The target is the addiction module toxin RelE from an Acidobacteriota bacterium, possibly a single domain of it.

Target sequence: MLEVMKYKQTIQDAASECGCRFQSVSEAQTGNGWKRYRVEYQKDSGRRERIFIYLFDKSTDASVKDDVVRGIRYQEELSQQIAAAVAESA

Starting nanobody, numbered sequentially along the chain: QVQLVETGGGLVQAGGSLRLSCATSGFNLGNDQPGWYRQAPGKERELVASIFSFVYTEYADSVKGRFTISRDNAKNTISLEMNSLKPDDTAVYYCNIRSADDGGEDNWGQGTQVTVSS

A model of the two together, with the target as the first chain:
Amino acid sequence: MLEVMKYKQTIQDAASECGCRFQSVSEAQTGNGWKRYRVEYQKDSGRRERIFIYLFDKSTDASVKDDVVRGIRYQEELSQQIAAAVAESA
Amino acid sequence: QVQLVETGGGLVQAGGSLRLSCATSGFNLGNDQPGWYRQAPGKERELVASIFSFVYTEYADSVKGRFTISRDNAKNTISLEMNSLKPDDTAVYYCNIRSADDGGEDNWGQGTQVTVSS
Repeated sequence: MLEVMKYKQTIQDAASECGCRFQSVSEAQTGNGWKRYRVEYQKDSGRRERIFIYLFDKSTDASVKDDVVRGIRYQEELSQQIAAAVAESA
Repeated sequence: QVQLVETGGGLVQAGGSLRLSCATSGFNLGNDQPGWYRQAPGKERELVASIFSFVYTEYADSVKGRFTISRDNAKNTISLEMNSLKPDDTAVYYCNIRSADDGGEDNWGQGTQVTVSS
């Protein structure tokens, strides 16, 4: 079981706050004093997307929630900007 | 195609300030890991500052409290504000982005010279 799974409920709740459903988490990279995890989520439309969050020795439920919420908000804003740019060039 | 271009280097007196900027394209600044590194003559390239997602920023001990890394999502830029500069801060400064999806591949700019006179 991945170390991040002790935060599973926190990640699920954070995704729900953003209007998304948590799908999966996998280990992406390990560094000195940190691990980076790929978190997949899904929109109501069925569209799937991913963000990356970090665990450190000092991580807490609060810091993990903040990472997930801000990560999803950023990714969704970026997706909207790309969609708008594509529509304008069509 | 990815690009990283640093600007803002120059000559400054000790105690002065500089702001470095890195224009980026082809990256996802929320997922990828931006950072600044530096290399002084005859020394190894060293980490100056790096952003770990949205919750943590790491600084080299020698620059803590004096330097601030930031990113501007709307402008696709990474910045390094450098205050209270010392002659020991003299180096070529490199913008770096470590790609999230490519197993942590590092992408480097060409570097910008910062020279701090005593």

All structures here are computed, and the binding outcomes are predictions drawn from them, not measurements.

What does Y56W do in the binder's CDR2?

It raises predicted affinity. The tyrosine lies against target F56 and K58, and tryptophan keeps those contacts while extending to S59, probably because its larger ring system covers more of this loop. The variant becomes the parent sequence.

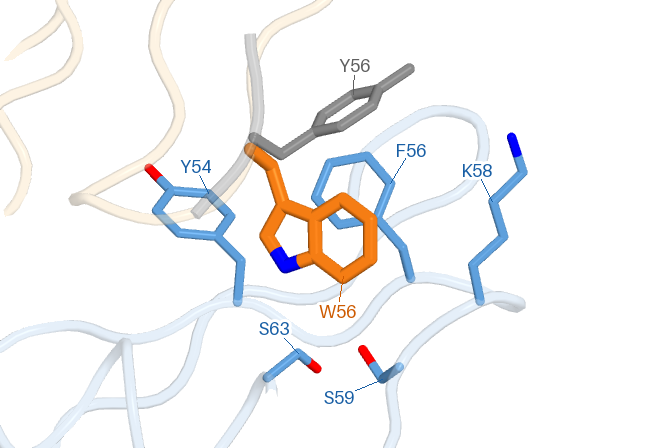
Y56W beside target F56, K58 and S59, with the old side chain gray, the new one orange and target residues blue. Only one of the repeated predictions is pictured each time, with dashes for its possible hydrogen bonds; the text counts only contacts that most of the models share.

How does N31Q fare in CDR1?

It ranks lower and is dropped. Asparagine rests on target F52 and hydrogen-bonds to Q75. Glutamine instead touches target I51 and bonds to the backbone of F52 and G71, an exchange that suggests the shorter amide fits better.

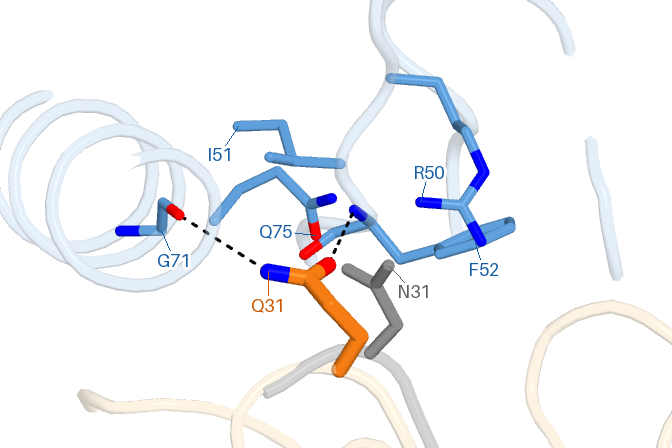
N31Q among target I51, F52, G71 and Q75.

What happens with S99L in CDR3?

The modelled interface deteriorates, so serine stays. Both residues only graze target R36, leaving leucine little to bury itself against. Binder N28 and Q33 gain contacts with target Y74 and Y54, respectively, so the contacts do not explain the decline.

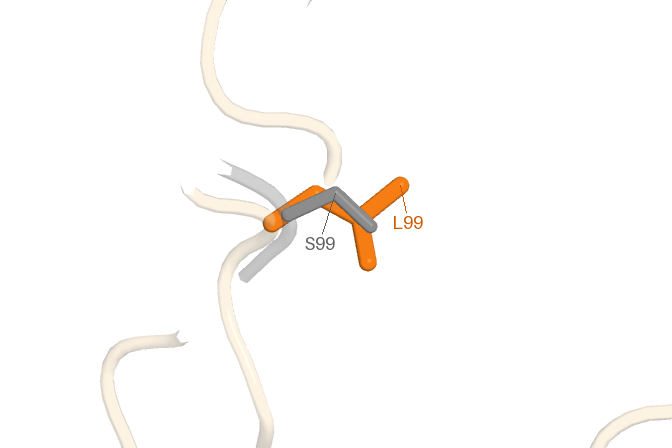
S99L, with no target residue near enough to draw.

What comes of G30L+A100T, spanning CDR1 and CDR3?

This variant ranks far lower and is discarded. In the parent sequence, G30 brushes target Y74 and A100 sits against target F52. The variant cannot be placed reliably on the target. Either larger side chain might crowd its surroundings, but the trial does not separate them.

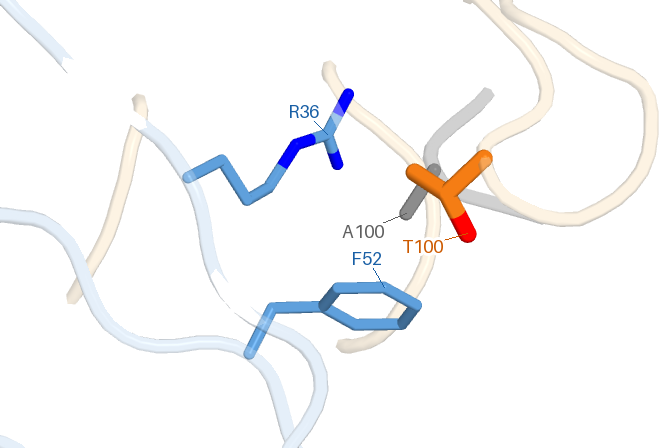
A100T near target R36 and F52.

How does CDR2 respond to F52Y+S53V?

Predicted affinity falls sharply, no dependable complex emerges, and neither change is kept. Binder F52 normally nestles among target W34, Y54 and F56, while S53 touches Y54 and hydrogen-bonds to D67. Tyrosine adds a hydroxyl to an aromatic cluster, and valine removes the hydroxyl available to D67; either could be responsible.

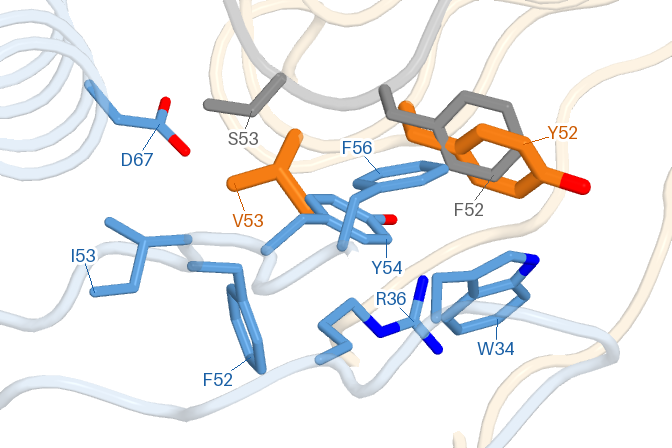
F52Y+S53V laid onto the parent sequence's pose, near target W34, Y54, F56 and D67.

What is the effect of G104V in CDR3?

It is expected to give a much weaker binder and is set aside. Glycine makes only glancing contact with target Q29 and R36, yet the valine variant has no trustworthy pose. The contacts offer little explanation; the loop may need glycine's backbone freedom.

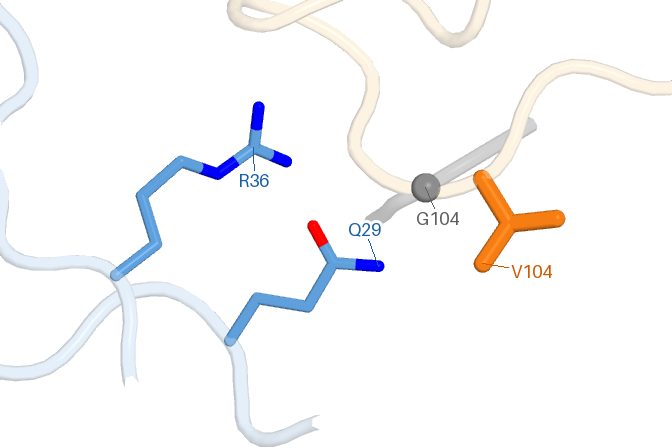
G104V near target Q29 and R36.

Where does D101S, also in CDR3, rank?

Far below the parent sequence, which is retained. Aspartate forms a salt bridge with target R50 and leans on target F52. With serine, the binding position becomes uncertain, plausibly because a short, neutral side chain cannot balance the arginine's charge.

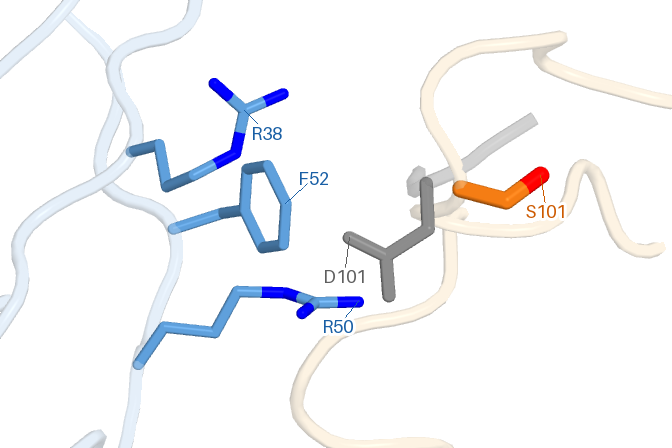
D101S near target R38, R50 and F52.

What does F54V do in CDR2?

Predicted affinity is much lower, and the change is rejected. The phenylalanine lies along the target helix at R70, G71 and Y74, with its backbone hydrogen-bonded to D67 and R70. Valine yields no reliable complex, probably because it is too small to cover that surface.

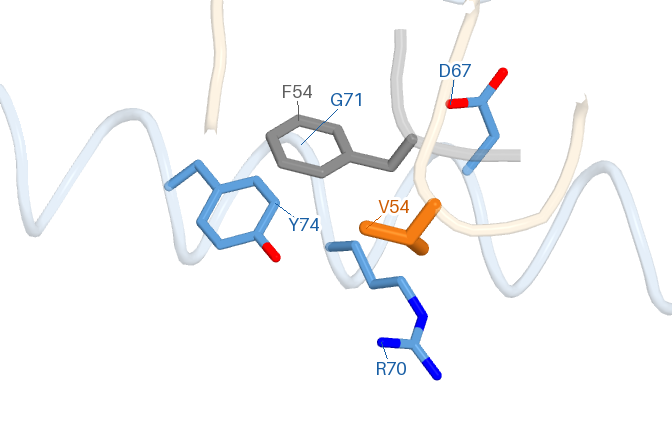
F54V beside target D67, R70, G71 and Y74.

What follows from R98N+D101E in CDR3?

The modelled interface improves, and both changes enter the parent sequence. Binder R98 hardly reaches target Q29 and R36, whereas asparagine hydrogen-bonds to R36. Glutamate keeps the contacts with target R50 and F52 and adds a salt bridge to R38, while binder A100 settles against R36. Removing a positive charge and lengthening an acid both plausibly suit this arginine-rich sheet, though their contributions cannot be separated.

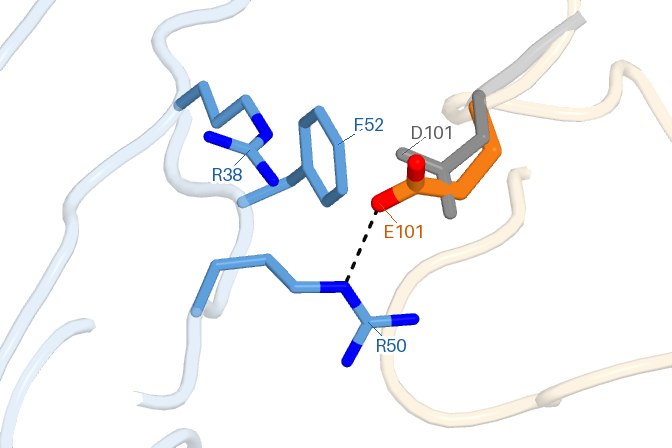
D101E with target R38, R50 and F52.

How does S53R+E101Y, across CDR2 and CDR3, compare?

It ranks much lower and is abandoned, with no credible placement on the target. Arginine puts bulk where serine fits against target Y54 and bonds to D67. Tyrosine removes the charge that pairs with target R38 and R50. Either change could account for the result.

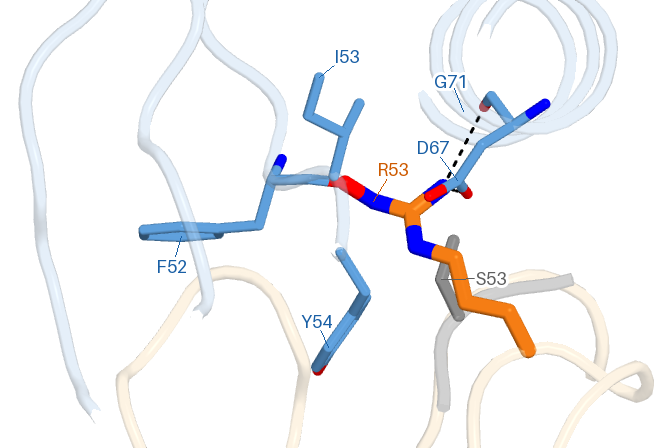
S53R near target Y54, D67 and G71.

What about S99I in CDR3?

A weaker binder is expected, so the parent sequence stands. Isoleucine, like serine, scarcely meets target R36. The differences appear in CDR1: G30 gains a backbone hydrogen bond to target Y74, but N28 loses its bond to target Q75 and N31 its hold on target F52. The cost may therefore be indirect.

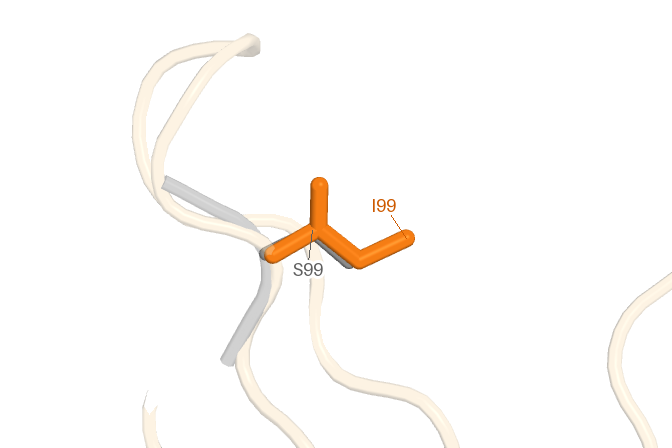
S99I, with no target residue within drawing range.

What does N28L+N98S do to the binder?

Predicted affinity drops steeply, the pose is unresolved, and both asparagines stay. N28 in CDR1 hydrogen-bonds to target Q75, and N98 in CDR3 to target R36. Leucine's side chain cannot make such a bond and serine may be too short, but neither is isolated as the cause.

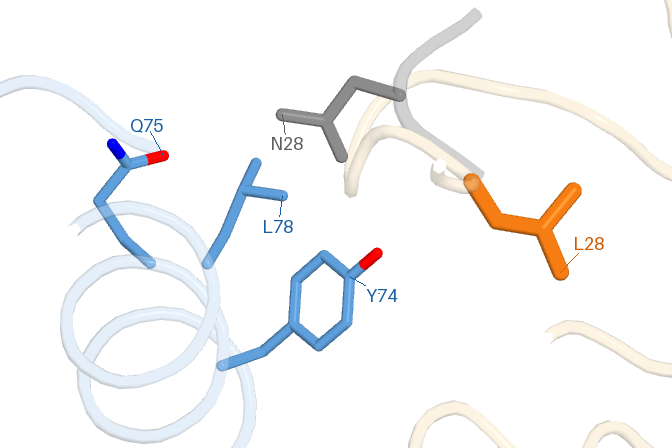
N28L near target Y74, Q75 and L78.

How does L29F+N98I turn out?

It ranks far lower and is not carried forward. L29 in CDR1 only skims target Y74, while N98 supplies the hydrogen bond to target R36 that isoleucine's side chain cannot. No convincing complex is found, and this trial alone cannot assign the blame.

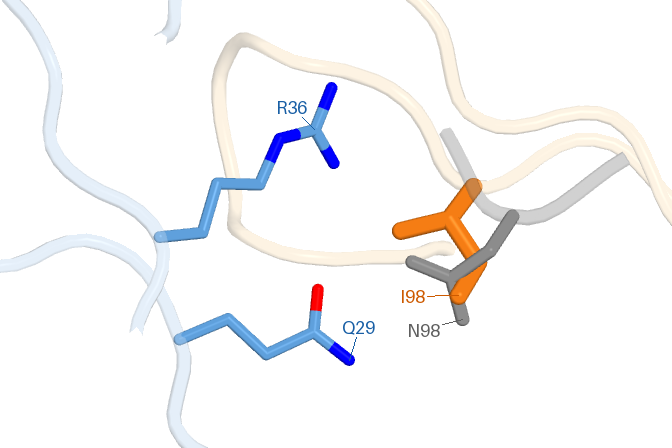
N98I near target Q29 and R36.

What is the result of F54L in CDR2?

The modelled interface deteriorates greatly, and phenylalanine stays. Leucine still touches target R70 but loses G71, Y74 and the backbone bond to R70. Binder Q33 gains contact with target W34, but binder N31, W56 and E101 lose target Q75, S59 and R38, respectively. Together with F54V, this suggests the helix needs a broad ring rather than just a hydrophobic group.

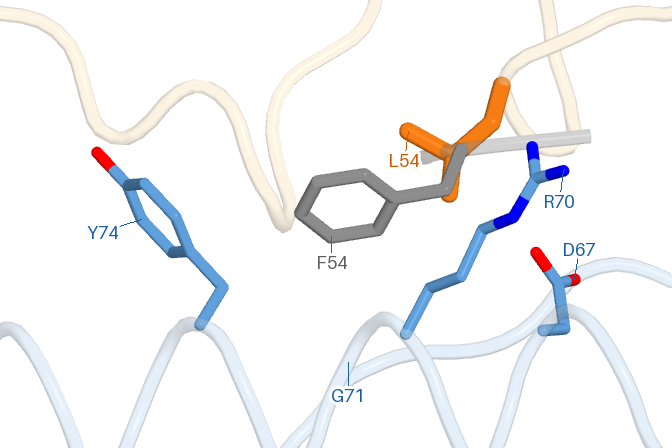
F54L beside target R70, G71 and Y74.

What does Q33I do in CDR1?

It is expected to make a stronger binder and joins the parent sequence. Glutamine hydrogen-bonds to target R36, whereas isoleucine packs against the rings of target W34 and Y54. Binder N31 gives up its bond to target Q75 but gains contact with I51 and a backbone bond to Y54. Hydrophobic packing here appears worth more than the lost polar contacts.

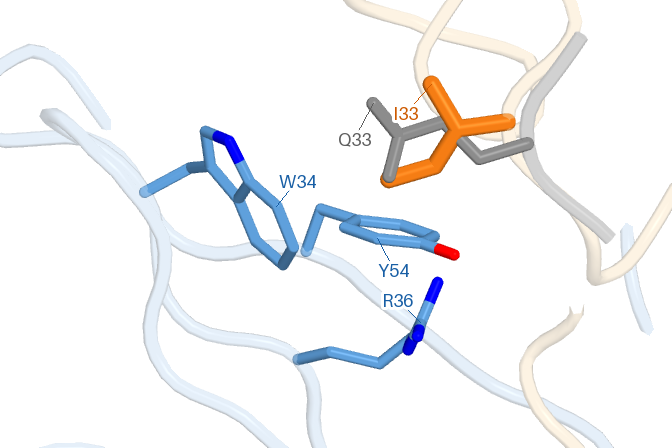
Q33I among target W34, R36 and Y54.

How does F52V+S99D, in CDR2 and CDR3, fare?

Predicted affinity is lower, and neither change is adopted. Valine keeps target W34 and Y54 but misses F56, and aspartate remains at the fringe of target R36 without forming a salt bridge. Binder V55 picks up target F56 and binder N98 gains a backbone bond to R36, but V55 and W56 lose target S63, and W56 also loses S59. Looser CDR2 packing may be the cause, although S99D could contribute.

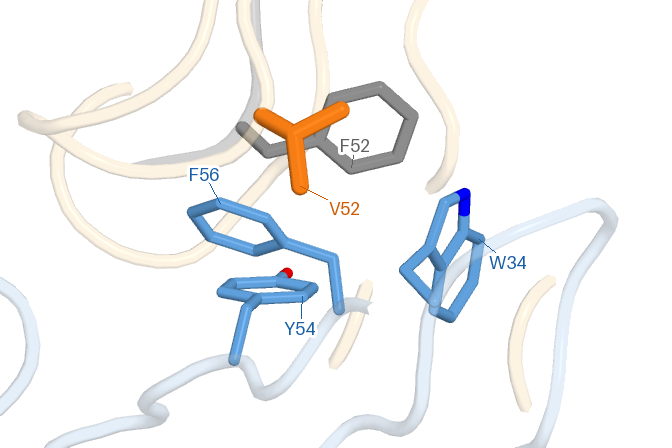
F52V beside target W34, Y54 and F56.

What does N98I do on its own?

It ranks far lower, with no reliable pose, and asparagine is retained. Isoleucine offers the charged target R36 a hydrocarbon in place of a hydrogen-bond partner, a likely mismatch. This change could have been enough to explain the L29F+N98I result, leaving the effect of L29F unknown.

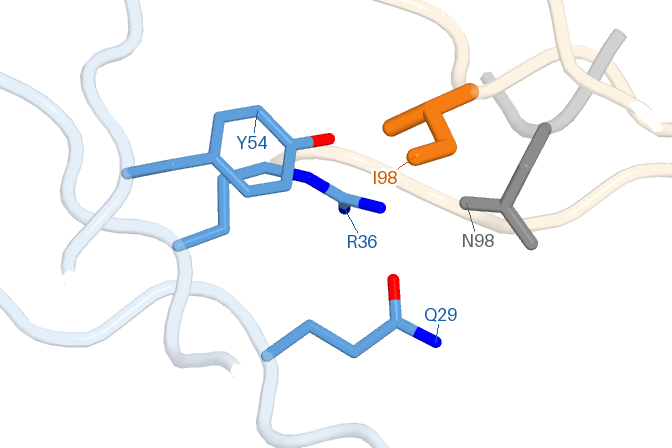
N98I with target Q29, R36 and Y54.

The best design overall carries Q33I+Y56W+R98N+D101E. It ranks far higher than the starting nanobody, and its interface is predicted with confidence.

Final sequence: QVQLVETGGGLVQAGGSLRLSCATSGFNLGNDIPGWYRQAPGKERELVASIFSFVWTEYADSVKGRFTISRDNAKNTISLEMNSLKPDDTAVYYCNINSAEDGGEDNWGQGTQVTVSS

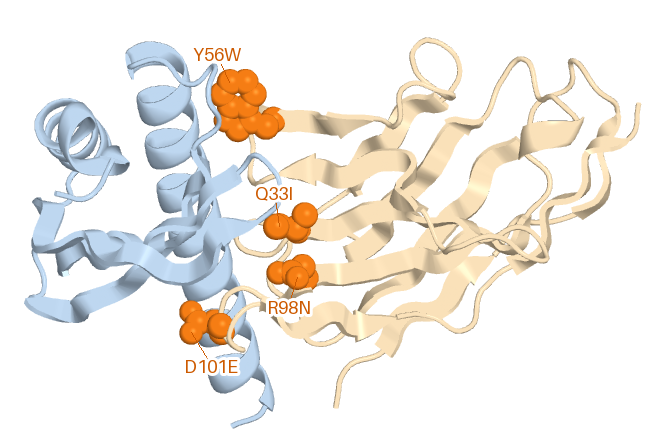
The final complex, with the target pale blue, the binder pale orange and side chains that differ from the start as orange spheres.

What, then, does this target want from a binder?

The predictions favor hydrophobic and aromatic packing through CDR2 and neighboring CDR1. Binder F54 covers the target helix at R70, G71 and Y74, binder I33 and F52 meet target W34 and Y54, and binder W56 spreads over the target loop from F56 to S59. Small polar residues accompany them in the final model: binder S53 bonds to target D67, N28 to target Q75, and N31 to the backbone of target F52.

Opposite the target's arginines, the predictions favor a polar and acidic CDR3, with asparagine at binder position 98 for target R36 and glutamate at 101 for target R50. The salt bridge to R38 is less certain, since the final model lacks it.

They disfavor smaller aliphatic residues at binder position 54, a longer amide at 31, isoleucine at 98 and loss of the acid at 101. They also favor leaving binder S99 and G104 small: although these hardly touch the target, bulkier hydrophobic replacements lower predicted affinity.